A loop tryptophan, lying near two exposed strand edges, marked the binding site on the salt stress-induced protein of rice (Oryza sativa subsp. indica).

Target sequence: TLVKIGLWGGNGGSAQDISVPPKKLLGVTIYSSDAIRSIAFNYIGVDGQEYAIGPWGGGEGTSTEIKLGSSEHIKEISGTHGPVYDLADIVTYLKIVTSANNTYEAGVPNGKEFSIPLQDSGHVVGFFGRSGTLIDAIGIYVHP

Starting minibinder, 63 residues: QFYPDFKPKNITIEVDDDVVEVTVKPEDNDGYYKIILTDKDGDIIVIIIEQKNGKIEVTPYKL

Structure prediction before any mutation:
Amino acid sequence: TLVKIGLWGGNGGSAQDISVPPKKLLGVTIYSSDAIRSIAFNYIGVDGQEYAIGPWGGGEGTSTEIKLGSSEHIKEISGTHGPVYDLADIVTYLKIVTSANNTYEAGVPNGKEFSIPLQDSGHVVGFFGRSGTLIDAIGIYVHP
Amino acid sequence: QFYPDFKPKNITIEVDDDVVEVTVKPEDNDGYYKIILTDKDGDIIVIIIEQKNGKIEVTPYKL
């Protein structure tokens, strides 16, 4: 069963999503400053094909690259969203923890907190959200 | 199936066609919601949505 959960953030920017249901997440690349600026990811769809998505948002800033091992998955995503620069509600911070206990952080915590901790069998397999030159809002696809 | 009239803490939960039954237990004095899904194979998925100290936590899991 695939579950789609979101959004955290504001109503700015444009909607971003994927079309082929995700089965397995392969990697995530995030650019950030005092906010999350862009996200890109690649996944294997239910059709067995690889899809490279994004980047959504703008470029520049600090790069955070996550390459998941063949048995490694994301078991928790958390972060914050709120005002930054003259924008009312933007994703400001993301923290990603994998099943191998690798921890990745991007952005700067500021605003309202959220967390999606998964059980041992749960995987984050994809993303959706809203973006313009930054990431206005983020959501996730999960296989629980 | 979706449960669009129930968006706890402004979070939307969407599920694929494998889900055949949805039960929602709305927020009470504990400040949380529980969504119980049954899929076509009989597996039960629980999604807990709660707010503590201004933090929203969403915990999906399979029984």

All structures here were predicted, and every verdict on binding was calculated from them rather than measured. At the start, the binder's first strand paired with target K4 and G6, and its fifth strand with target E113 and S115. Each variant was made from, and compared with, the best design so far, called the template. Numbered positions always refer to the binder.

## Leucines at 11 and 45

The first variant changed I to L at position 11, in the first strand, and I to L at position 45, in the fourth. The former isoleucine had rested on target W8, the latter on target T1 and P144. Predicted affinity was lower. L11 touched target G6 as well as W8, and L45 kept the same partners, but binder V58 lost W8. The altered branching may have disturbed packing around the tryptophan, though neither substitution was tested alone.

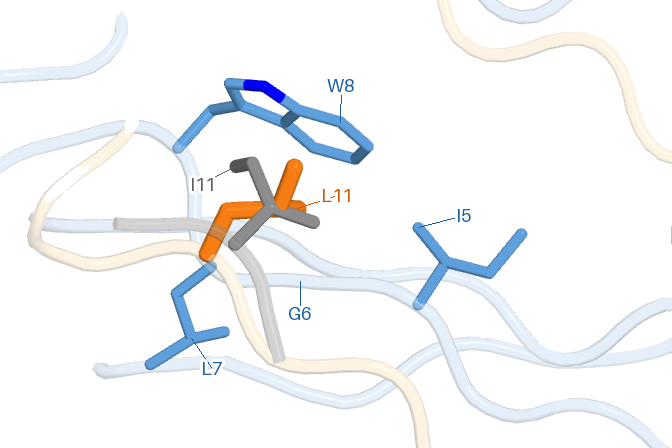
I to L at position 11 beside target G6 and W8, with the old side chain gray, the new one orange and target residues blue. In every panel, a dashed line is a polar contact in that particular model; the discussion ignores those that don't recur across predictions.

## Tyrosine at 11, serine at 12

I to Y at position 11 came with T to S at position 12. The isoleucine had touched target W8, while the threonine shared a backbone hydrogen bond with target G6. This variant was predicted to bind worse. It could not be placed reliably on the target, so no contacts were available to explain why.

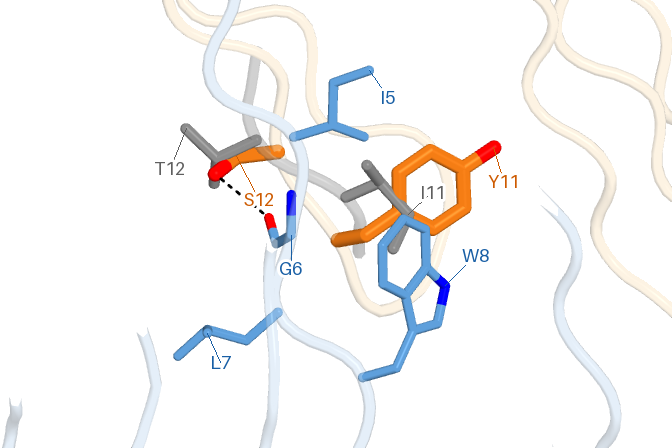
I to Y at position 11 and T to S at position 12, near target I5 through W8.

## Threonine at 11

I to T at position 11 put a smaller, polar side chain where isoleucine had met target W8. The substitution was predicted to be tolerated, and the template was kept. T11 only grazed target I5, G6 and W8, while binder E14 gained a salt bridge to target K4. Threonine shares isoleucine's branching at the beta carbon, a shape that favors strands and may have mattered more here than hydrophobic contact.

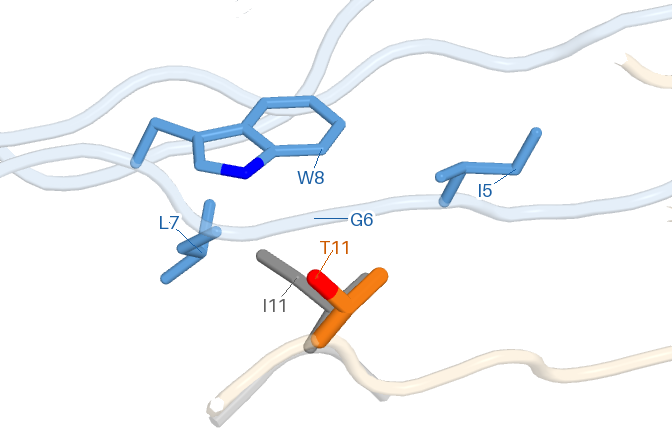
I to T at position 11, with target I5, G6, L7 and W8.

## Histidine at 57

In the fifth strand, E to H at position 57 replaced a glutamate lying across target S115 and P117. By the model, the variant was less likely to bind. Histidine retained only S115, and binder V15, P60 and Y61 lost target V3, I116 and Q119, respectively. The ring perhaps fitted less well than the flexible glutamate and shifted the strand.

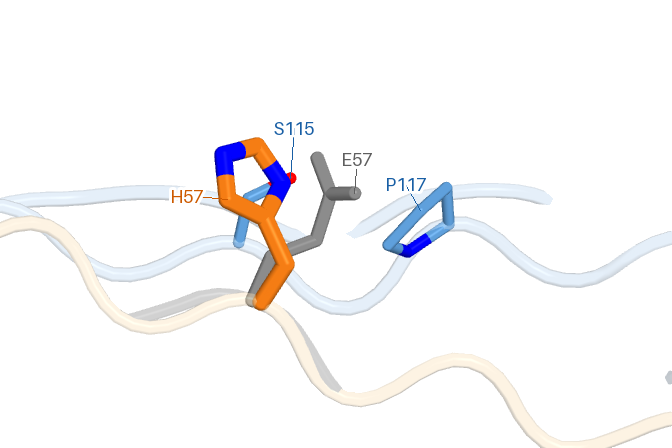
E to H at position 57, next to target S115 and P117.

## Isoleucines at 58 and 60

V to I at position 58 was paired with P to I at position 60, both in the fifth strand. Valine had contacted target I5 and W8, and proline target I116 and L118. Predicted affinity was about the same, and neither substitution was kept. I58 added target I116, while I60 reached target V3, L118 and V142. Losses elsewhere, including binder I11 against target W8, may have offset the extra hydrophobic packing.

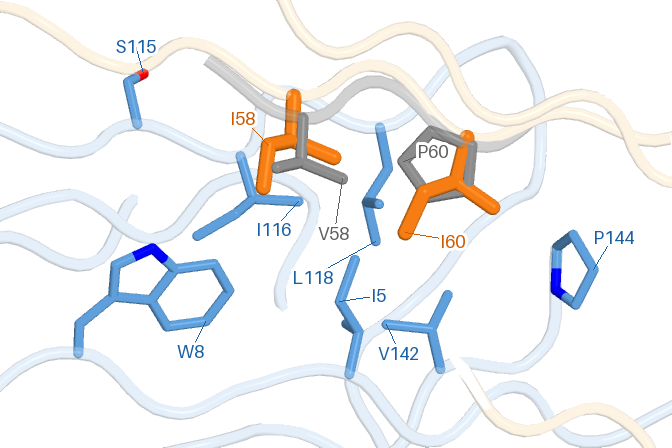
V to I at position 58 and P to I at position 60, among target I5, W8, I116, L118 and V142.

## Tryptophan at 13

I to W at position 13 enlarged a first-strand side chain that had sat against target I5. The change was predicted to be damaging. Despite its size, the tryptophan only brushed target K4 and I5, suggesting that its broad ring could not settle where isoleucine had.

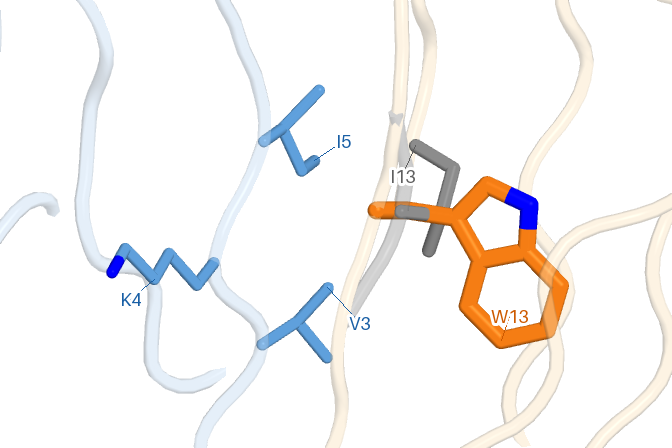
I to W at position 13, alongside target V3, K4 and I5.

## Tyrosine at 55, phenylalanine at 60

K to Y at position 55 and P to F at position 60 brought two aromatic rings into the fifth strand. Lysine had lain against target E113 and F114, and proline against target I116 and L118. Predicted affinity was far lower, and no dependable pose emerged. A rigid ring may have crowded the hydrophobic patch, or the positive charge near target E113 may have been missed; the two effects could not be separated.

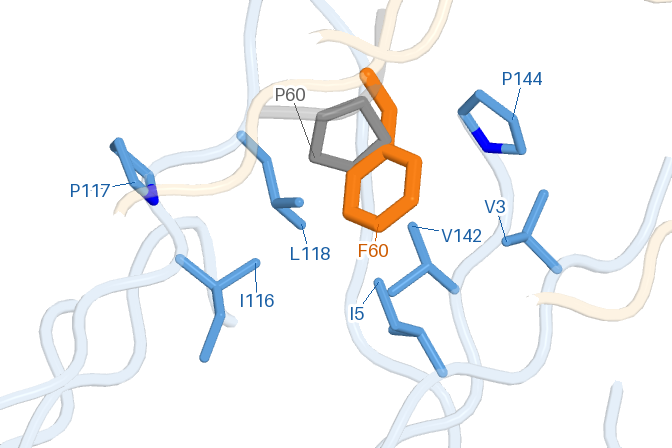
P to F at position 60, with target V3, I5, I116, L118 and V142.

## Tyrosine at 11 alone

I to Y at position 11, the contact with target W8, was next made by itself. The variant was predicted to bind worse, and its placement was uncertain. Tyrosine therefore did harm without the serine at position 12, plausibly because it was too bulky beside the tryptophan.

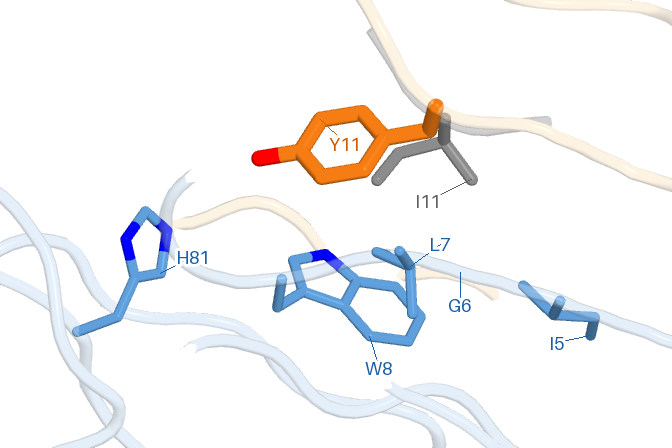
I to Y at position 11, near target W8 and H81.

## Threonine at 21

E to T at position 21 altered a second-strand residue with no consistent target contact. This was predicted to be advantageous, and the variant became the template. T21 made no consistent contact either, but binder D39, I56 and P60 gained packing against target T1, W8 and I5, respectively, while binder D16 let go of target T1 and L2. Any benefit was apparently indirect, perhaps through threonine's preference for strands or the removal of a negative charge.

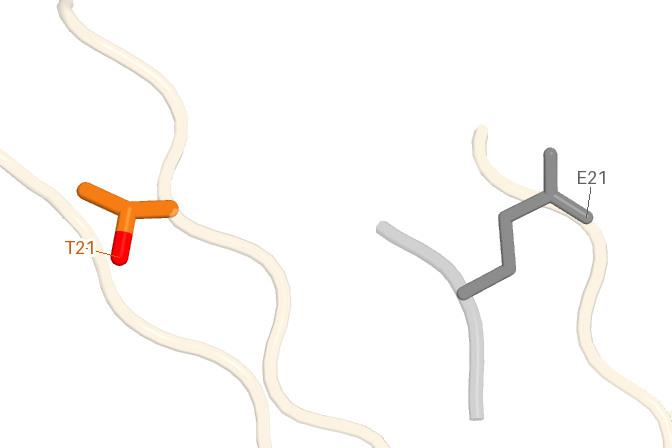
E to T at position 21, with the old binder laid onto the new pose and no target residue near enough to draw.

## Methionine at 11

I to M at position 11 exchanged the isoleucine on target W8 for a flexible, unbranched chain. Predicted affinity was probably lower. Methionine found no lasting partner, and binder D39 lost its packing on target T1. Together with leucine, tyrosine and threonine, this suggested a preference for beta branching here.

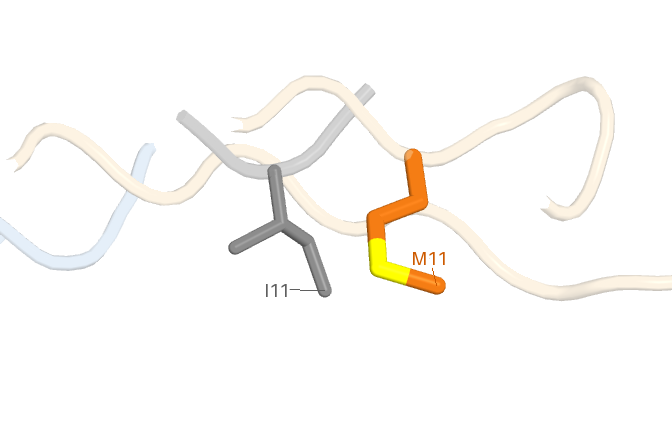
I to M at position 11, with the old binder overlaid on the new pose and no target residue within drawing range.

## Histidine at 1, aspartate at 6

Q to H at position 1 and F to D at position 6 changed the binder's opening loop, where neither residue had steadily touched the target. The variant was predicted to bind better and became the template. H1 remained free, whereas D6 formed a salt bridge with target K112. Binder K9 also gained contacts with target W8, H81 and the backbone of L7. The charge pair offered a likely explanation, although the aspartate was never tested alone.

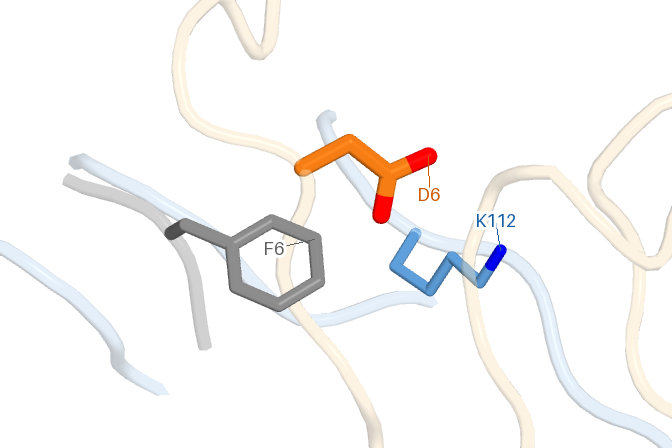
F to D at position 6 beside target K112, with the old binder laid onto the new pose.

## Methionine at 60

P to M at position 60 replaced a proline that by then touched target I5, I116 and L118. Predicted affinity hardly moved, so proline stayed. Methionine contacted target V3, I5, L118 and V142, but binder V58 lost target I5, and binder K9 lost target L7 and W8. Greater reach into this patch again seemed to trade one contact for another.

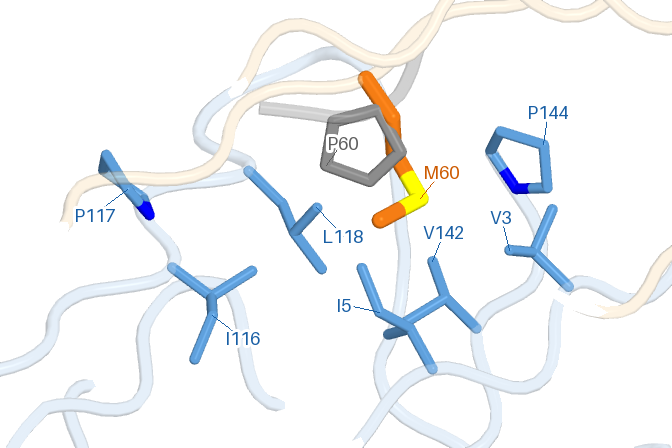
P to M at position 60, among target V3, I5, I116, L118 and V142.

## Tryptophan at 1, phenylalanine at 15

H to W at position 1 accompanied V to F at position 15. The histidine had no regular partner, and the first-strand valine had leaned on target V3. By the model, binding became less likely. W1 skimmed target P83, and F15 met target T1 instead of V3. The phenyl ring may have been too large for the valine's place, though the tryptophan could also have contributed.

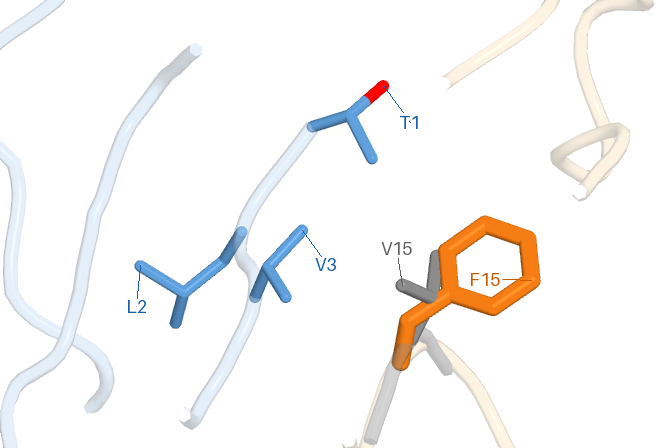
V to F at position 15, near target T1, L2 and V3.

## Glutamine at 1, valine at 9

H to Q at position 1 restored the original loop residue, and K to V at position 9 changed the first strand. Histidine had made no stable contact; lysine had touched target W8 and H81 and hydrogen-bonded to the target backbone at L7 and G9. Predicted affinity was slightly higher, and both substitutions entered the template. Q1 had no steady partner, while V9 sat against target W8 and K112. Valine may have steadied the strand beside the tryptophan, but its effect was not isolated.

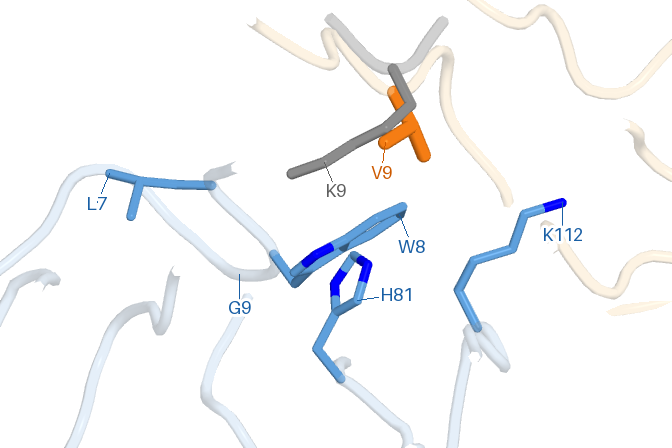
K to V at position 9, with target W8, H81 and K112.

## Threonine at 58, isoleucine at 60

V to T at position 58 was combined with P to I at position 60. Valine had touched target I5 and W8, and proline target I5, I116 and L118. The pair was predicted to be tolerated but was not adopted. T58 kept the backbone bond to target S115 and shifted its packing to I116, while I60 contacted target I5 and L118. Binder V9 and I56 lost target W8, a loss perhaps balanced by new contacts from the opening loop to target P83, K112 and E113.

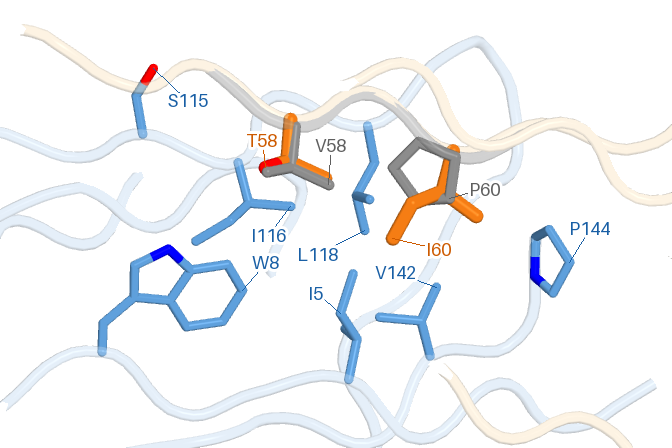
V to T at position 58 and P to I at position 60, near target I5, W8, S115, I116 and L118.

## The final design

The best design was the variant that introduced valine at position 9, and it was predicted to bind far better than the start. It carried F to D at position 6, K to V at position 9 and E to T at position 21.

Final sequence: QFYPDDKPVNITIEVDDDVVTVTVKPEDNDGYYKIILTDKDGDIIVIIIEQKNGKIEVTPYKL

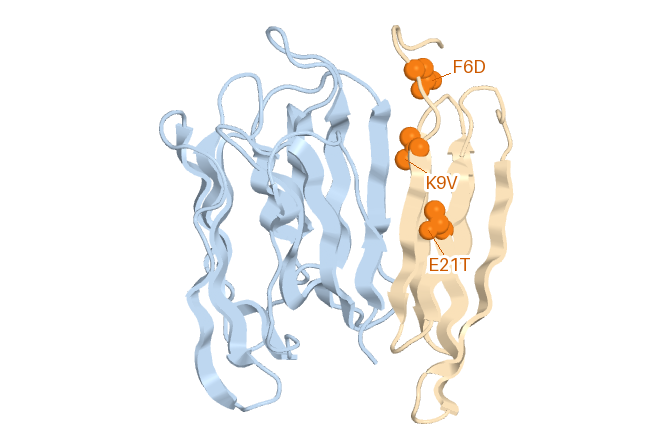
The whole final complex, with the target pale blue, the binder pale orange and side chains that differ from the start as orange spheres.

## What the predictions favored

The favored interface rested on backbone pairing along two edges: positions 12 and 14 with target G6 and K4, and positions 56 and 58 with target E113 and S115. Compact, beta-branched hydrophobic residues supplied much of the packing, with positions 9, 11, 56 and 58 around target W8, position 13 on target I5 and position 15 on target V3. Around that core, the best model had aspartate at 6 facing target K112, lysine at 55 facing target E113 and glutamate at 57 on target P117. Away from the interface, threonine was preferred to glutamate at 21.

Position 60 accepted proline, isoleucine or methionine, with no predicted gain from the larger two. The predictions argued against losing beta branching at 11, against tryptophan at 13 and against histidine at 57. Aromatic rings at 15, 55 and 60 also looked risky, although each appeared only alongside another substitution.